# Editing a minibinder against a Pseudomonas DUF4224 protein

The surface covered by this binder belongs to a DUF4224 domain-containing protein from Pseudomonas. It combines a strand, neighbouring loops and part of a helix, with hydrophobic side chains lying close to charged ones. Nothing here was measured experimentally: structures and binding outcomes alike are computational predictions.

Target sequence: MEAEILSDDELADLTGYKHRAHQRKWLKDRNWVFIESRGGRPLVGRMFARMKLGMVSPTIADPNPPPTRPAWTPDYSRVN

Starting binder: SPEAQEILETMQDIIRELERKGKTRAARRERANYRYVRRAFREYSGPGLAMAIQMALHLAHRAMLIANQ

The 69-residue minibinder met this surface mainly through its first and third helices. Each round tested replacements in the parent sequence, meaning the best design up to that point.

## Round 1: p.Arg16Glu + p.Ala60Gly

The predicted binding verdict for p.Arg16Glu + p.Ala60Gly was an improvement. Binder Arg16, in helix 1, had sat near the like-charged target Arg38, whereas glutamate made no lasting contact. In helix 3, Ala60 had rested against target Ile35, which glycine only grazed, and the pose shifted. Less repulsion or a closer fit could explain the gain. Both replacements entered the parent sequence.

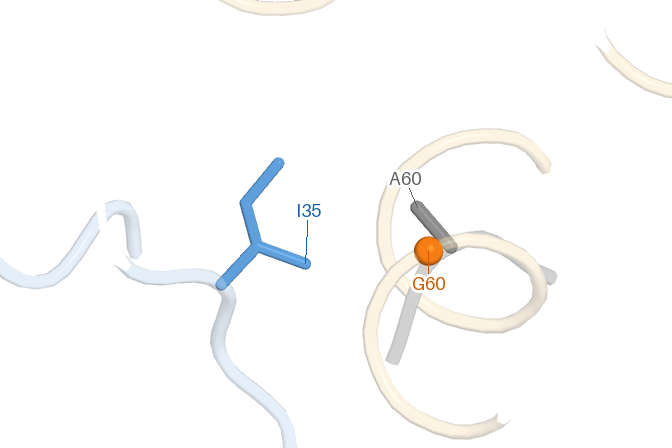
Close-up of p.Ala60Gly beside target Ile35, with the old side chain in gray, the new one in orange and target residues in blue. In every panel, a dashed line is a polar contact in that particular model; the text counts only contacts that most of the models share.

## Round 2: p.Glu3Asn + p.His61Gln

The pair p.Glu3Asn + p.His61Gln was predicted to fall far below the parent sequence, and was discarded. Binder Glu3 had hydrogen-bonded to the backbone of target Glu4 and Ile5. Binder His61 had lain against target Val33 and Phe34, bonding to the latter's backbone. The variant had no reliable pose, and losing either anchor might have been responsible.

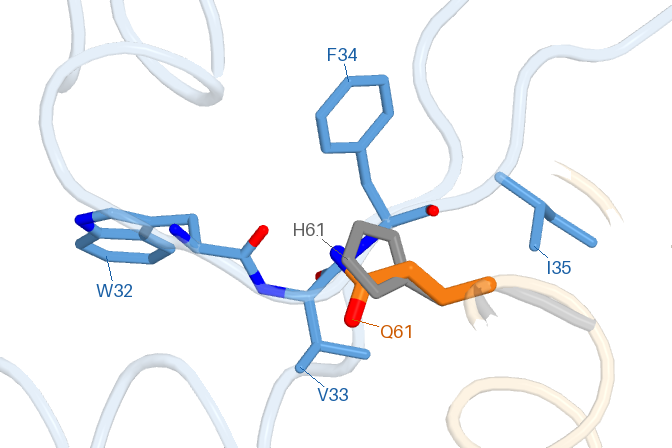
p.His61Gln near target Val33 and Phe34, overlaid on the parent's pose.

## Round 3: p.Met64Arg

The p.Met64Arg variant came out as a severely impaired binder in the prediction and was dropped. Methionine, late in helix 3, had covered target Phe34, Ile35 and Glu36. With arginine, the binder could not be placed with confidence. A bulky, charged group probably suited this partly hydrophobic patch poorly, despite the nearby glutamate.

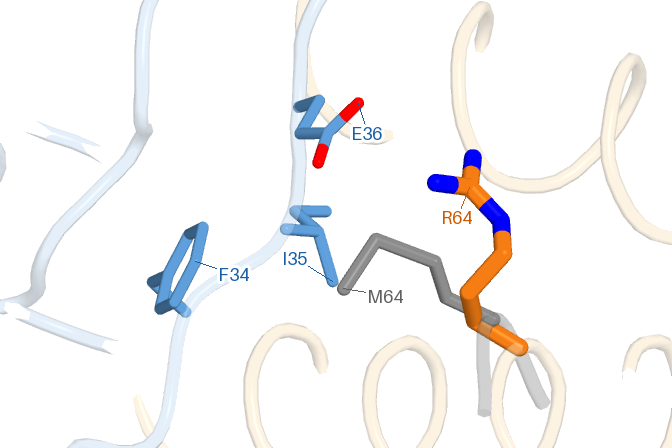
p.Met64Arg beside target Phe34, Ile35 and Glu36.

## Round 4: p.Leu57Ile + p.His61Lys

According to the prediction, p.Leu57Ile + p.His61Lys made the binder far worse at holding the target. Binder Leu57 had nestled among target Ile5, Ile35 and Leu43. Isoleucine branches closer to the backbone, while lysine exchanged the ring at binder position 61 for a flexible, charged chain. No dependable pose emerged to tell their effects apart, and neither was kept.

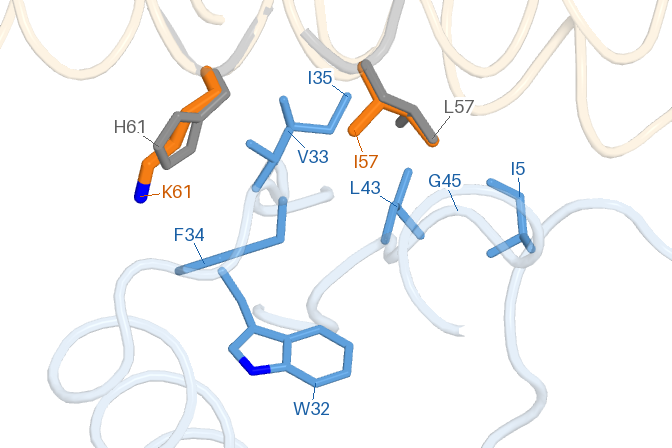
p.Leu57Ile + p.His61Lys near target Ile5, Val33, Phe34 and Ile35, overlaid on the parent's pose.

## Round 5: p.Leu57Met

For p.Leu57Met, the verdict was that predicted binding worsened. Methionine retained leucine's partners and also reached target Phe34 and Val44; the pose moved, and binder Ile7 met target Ile5. The added contacts did not explain the decline, though leucine's shape may simply have fitted better. Leucine stayed.

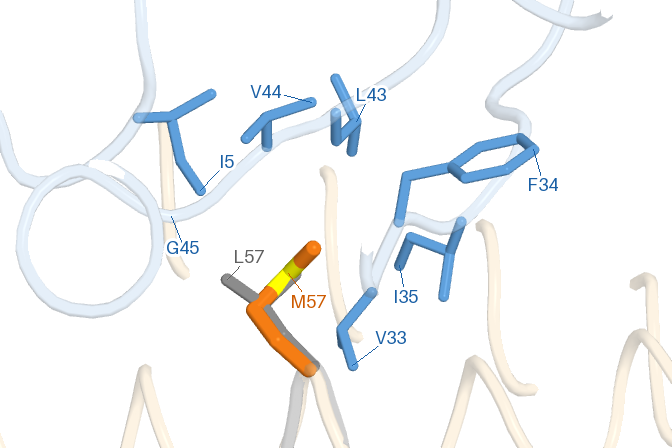
p.Leu57Met among target Ile5, Phe34, Ile35, Leu43 and Val44, with the old binder overlaid on the new pose.

## Round 6: p.Gly48Ala + p.Gln54Phe

Set against the parent sequence, p.Gly48Ala + p.Gln54Phe outperformed it in predicted binding. Binder position 48 had no persistent target contact either way, although alanine generally stabilises helices. At binder position 54, glutamine had touched target Gly45 and Met47, while phenylalanine lay against Met47, Phe48 and Met51. A ring plausibly suited that hydrophobic helix, but the replacements were not tested separately. Both were carried forward.

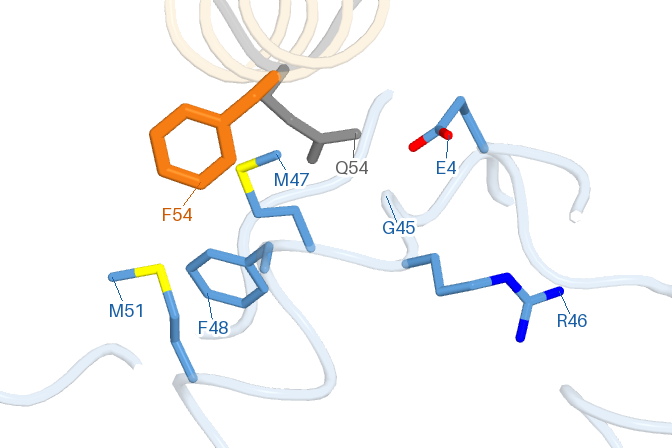
p.Gln54Phe beside target Gly45, Met47, Phe48 and Met51.

## Round 7: p.Glu6Gln + p.Met64Arg

The variant carrying p.Glu6Gln + p.Met64Arg was computed to be a much poorer binder and was rejected. Binder Glu6, in helix 1, had touched target Leu43, hydrogen-bonded to Ser37 and formed a salt bridge with Arg41. Glutamine lacks the charge for that bridge. The pose became uncertain, but p.Met64Arg had already done that alone, so this round said little about position 6.

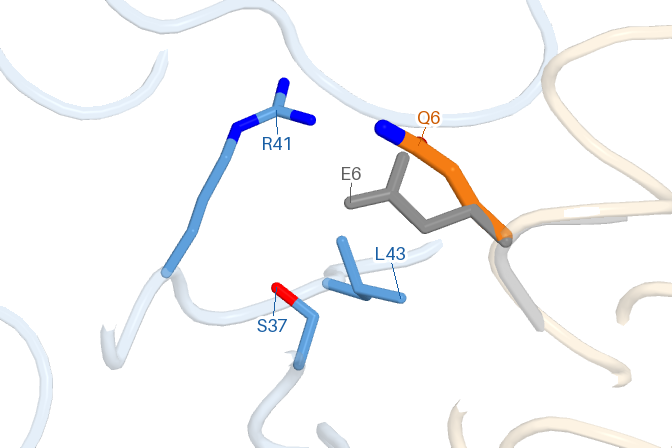
p.Glu6Gln near target Ser37, Arg41 and Leu43, overlaid on the parent's pose.

## Round 8: p.Met51Trp + p.Leu57Val

In the prediction, p.Met51Trp + p.Leu57Val loosened the binder's hold on the target. Tryptophan preserved methionine's contact with target Met47 and added Pro67. The shorter valine touched target Phe34 instead of Ile5 and Ile35. Binder Arg29 and Ile53 picked up target Tyr76 and Ile5, respectively, but this apparently did not compensate. The parent sequence stood.

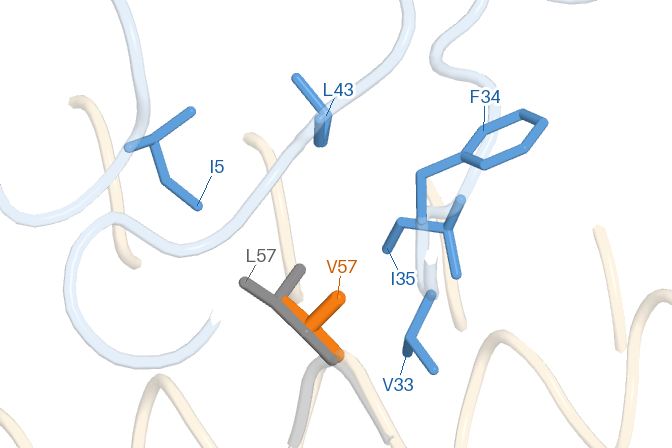
p.Leu57Val near target Ile5, Phe34 and Ile35, with the old binder overlaid on the new pose.

## Round 9: p.Phe54His

The binding verdict on p.Phe54His was a predicted improvement, and it joined the parent sequence. Histidine remained against target Met47 and Phe48 but gave up Met51. The contacts alone did not account for the gain; perhaps a smaller, more polar ring sat more comfortably there.

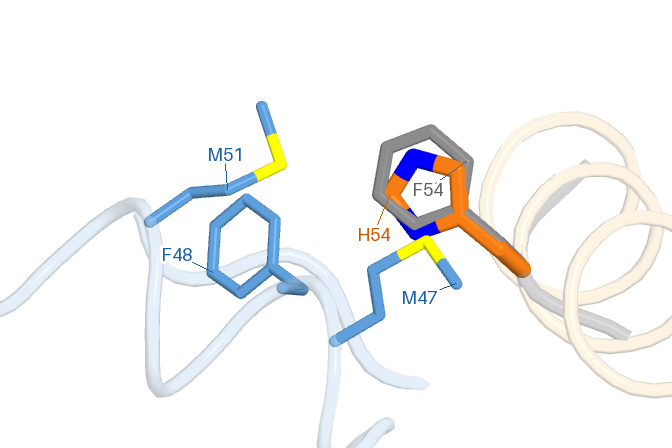
p.Phe54His beside target Met47, Phe48 and Met51.

## Round 10: p.Glu6Met + p.Gly60Tyr

Together, p.Glu6Met + p.Gly60Tyr underperformed the parent sequence by a wide predicted margin and were set aside. Methionine could not reproduce glutamate's polar bonds to target Ser37 and Arg41, and tyrosine put a large ring where glycine had just brushed target Ile35. Either lost bonds or crowding could explain why no credible pose was found.

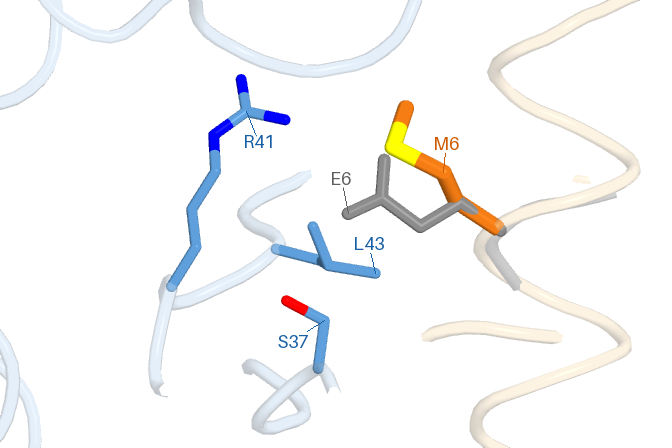
p.Glu6Met near target Ser37, Arg41 and Leu43, overlaid on the parent's pose.

## Round 11: p.Ala50Leu + p.Leu57Arg

The p.Ala50Leu + p.Leu57Arg variant was modelled as a badly impaired binder, leaving the parent sequence unchanged. Binder Ala50 had touched target Glu4, and Leu57 had contacted target Ile5 and Ile35. The variant lacked a trustworthy pose. Burying a charge between isoleucines was a likely cost, although extra bulk at position 50 may have contributed.

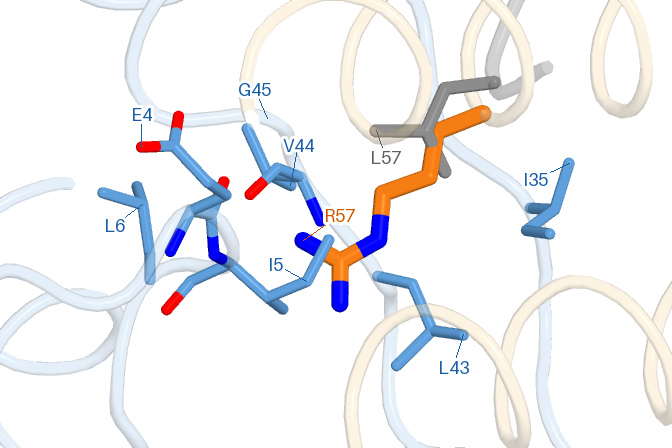
p.Leu57Arg near target Ile5, Ile35 and Leu43, overlaid on the parent's pose.

## Round 12: p.His58Gln + p.Met64Gln

According to the prediction, p.His58Gln + p.Met64Gln left the binder about as good at holding the target. Binder Gln58 kept histidine's contact with target Val33. Binder Gln64 lost target Phe34 but stayed against Ile35 and Glu36, adding a hydrogen bond to the Glu36 backbone. Target Ile5 exchanged binder Leu57 for Ile7, and binder Ala50 left target Glu4. Gains and losses seemed to balance, and the pair was not adopted.

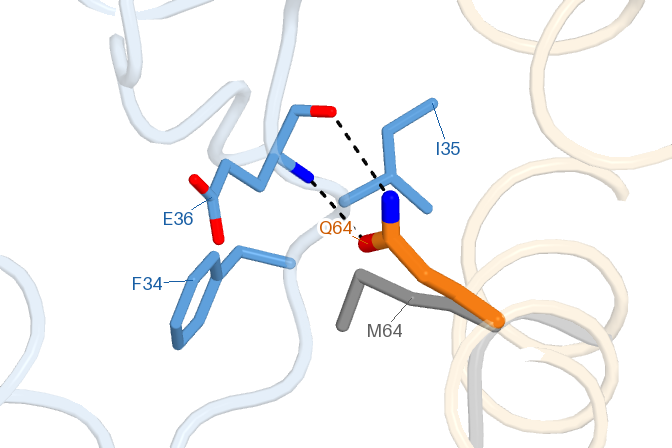
p.Met64Gln beside target Phe34, Ile35 and Glu36, with the old binder overlaid on the new pose.

## Round 13: p.Glu6Gln + p.His58Phe

The verdict for p.Glu6Gln + p.His58Phe was far worse predicted binding, so neither was retained. Binder Gln6 touched only target Leu43, losing the bonds to Ser37 and Arg41. Binder Phe58 kept target Val33 and added Phe48. The missing polar bonds offered the more obvious explanation, though phenylalanine could not be cleared.

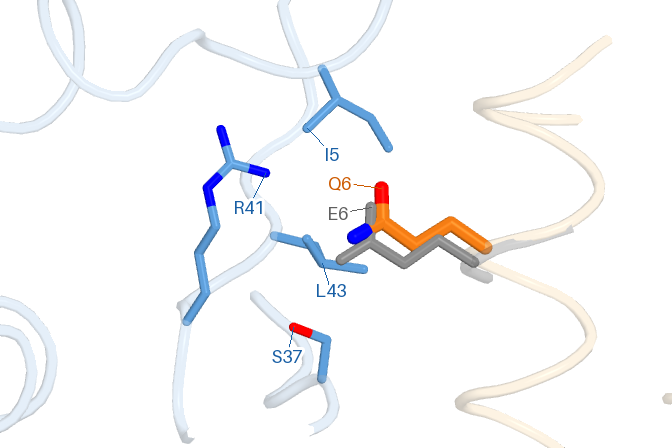
p.Glu6Gln beside target Ser37, Arg41 and Leu43.

## Round 14: p.Glu3Gln + p.Thr10Ile

The set p.Glu3Gln + p.Thr10Ile was predicted to trail the parent sequence and was dropped. Binder Gln3 touched only target Ile5, without glutamate's backbone hydrogen bonds. Binder Ile10 added target Glu36 to threonine's partners, Ile35 and Ser37, and binder Ile7 reached Ile35. Meanwhile, binder Glu6 lost target Ser37 and Arg41. Helix 1 appeared to have traded polar anchors for less useful packing.

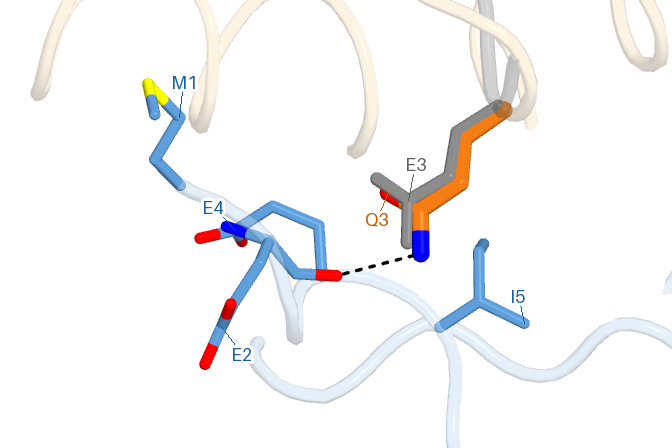
p.Glu3Gln near target Glu4 and Ile5, with the old binder overlaid on the new pose.

## Round 15: p.Asp13Trp

The p.Asp13Trp variant was predicted to be an impaired binder, so aspartate stayed. Tryptophan still leaned on target Arg38 but could not form aspartate's salt bridge. Binder Glu6 also parted from target Ser37, while binder Ile7 gained target Ile5. Charge pairing seemed more valuable here than a large aromatic surface.

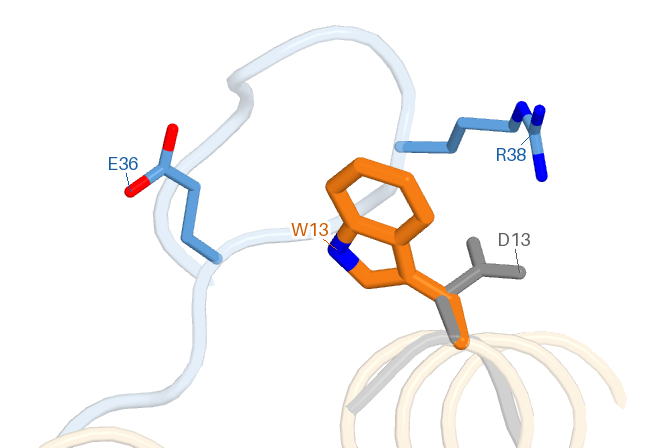
p.Asp13Trp beside target Glu36 and Arg38, with the old binder overlaid on the new pose.

## Round 16: p.Gly60Val

The prediction had p.Gly60Val making the binder much worse at holding the target, and it was rejected. Valine pressed against target Ile35, which glycine had only skimmed. Elsewhere, binder Thr10, Leu57 and Met64 lost target Ser37, Ile5 and Phe34, respectively. The branched side chain probably propped the helix away from the surface.

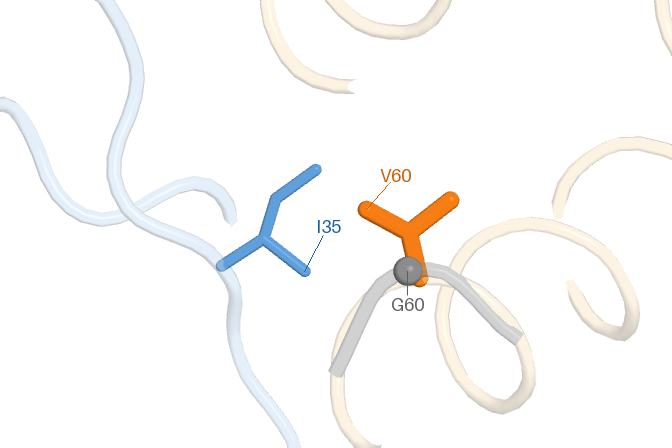
p.Gly60Val beside target Ile35, with the old binder overlaid on the new pose.

## The resulting design

The best design came from round 9 and differed from the start by p.Arg16Glu + p.Gly48Ala + p.Gln54His + p.Ala60Gly. Its predicted binding was far better than the starting binder's, with a confidently modelled interface.

Final binder: SPEAQEILETMQDIIEELERKGKTRAARRERANYRYVRRAFREYSGPALAMAIHMALHLGHRAMLIANQ

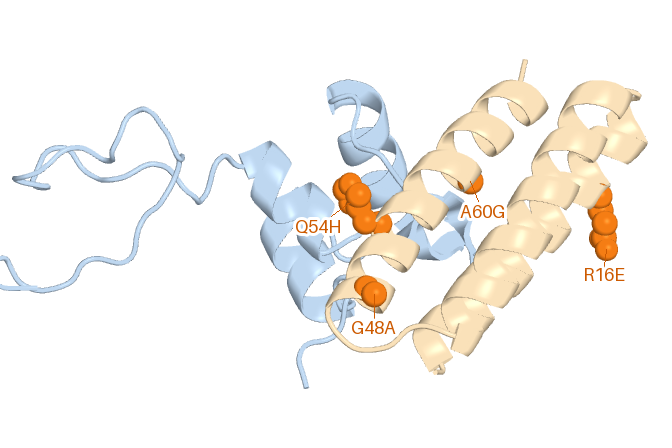
The final complex, with the target in pale blue, the binder in pale orange and side chains that differ from the start as orange spheres.

## What this target wants

On binder helix 1, the predictions favored acidic side chains: Glu3 at the backbone of target Glu4 and Ile5, Glu6 at target Ser37 and Arg41, and Glu9 and Asp13 at target Arg38. Only Asp13 was replaced on its own, and Glu9 was never varied.

On binder helix 3, they favored Leu57 against target Ile5 and Ile35, tiny Gly60 over Ile35, and His54 against Met47 and Phe48. Binder His61 bonded to the target Phe34 backbone, although its replacements always came in pairs. Binder position 64 suited an uncharged methionine, with glutamine tolerated alongside p.His58Gln.

The predictions argued against neutralising the binder's acidic anchors, adding bulk at position 60, or placing positive charge at 57, 61 or 64. Extra contacts alone did not ensure better predicted binding; the favored designs combined a close hydrophobic fit with intact polar bonds.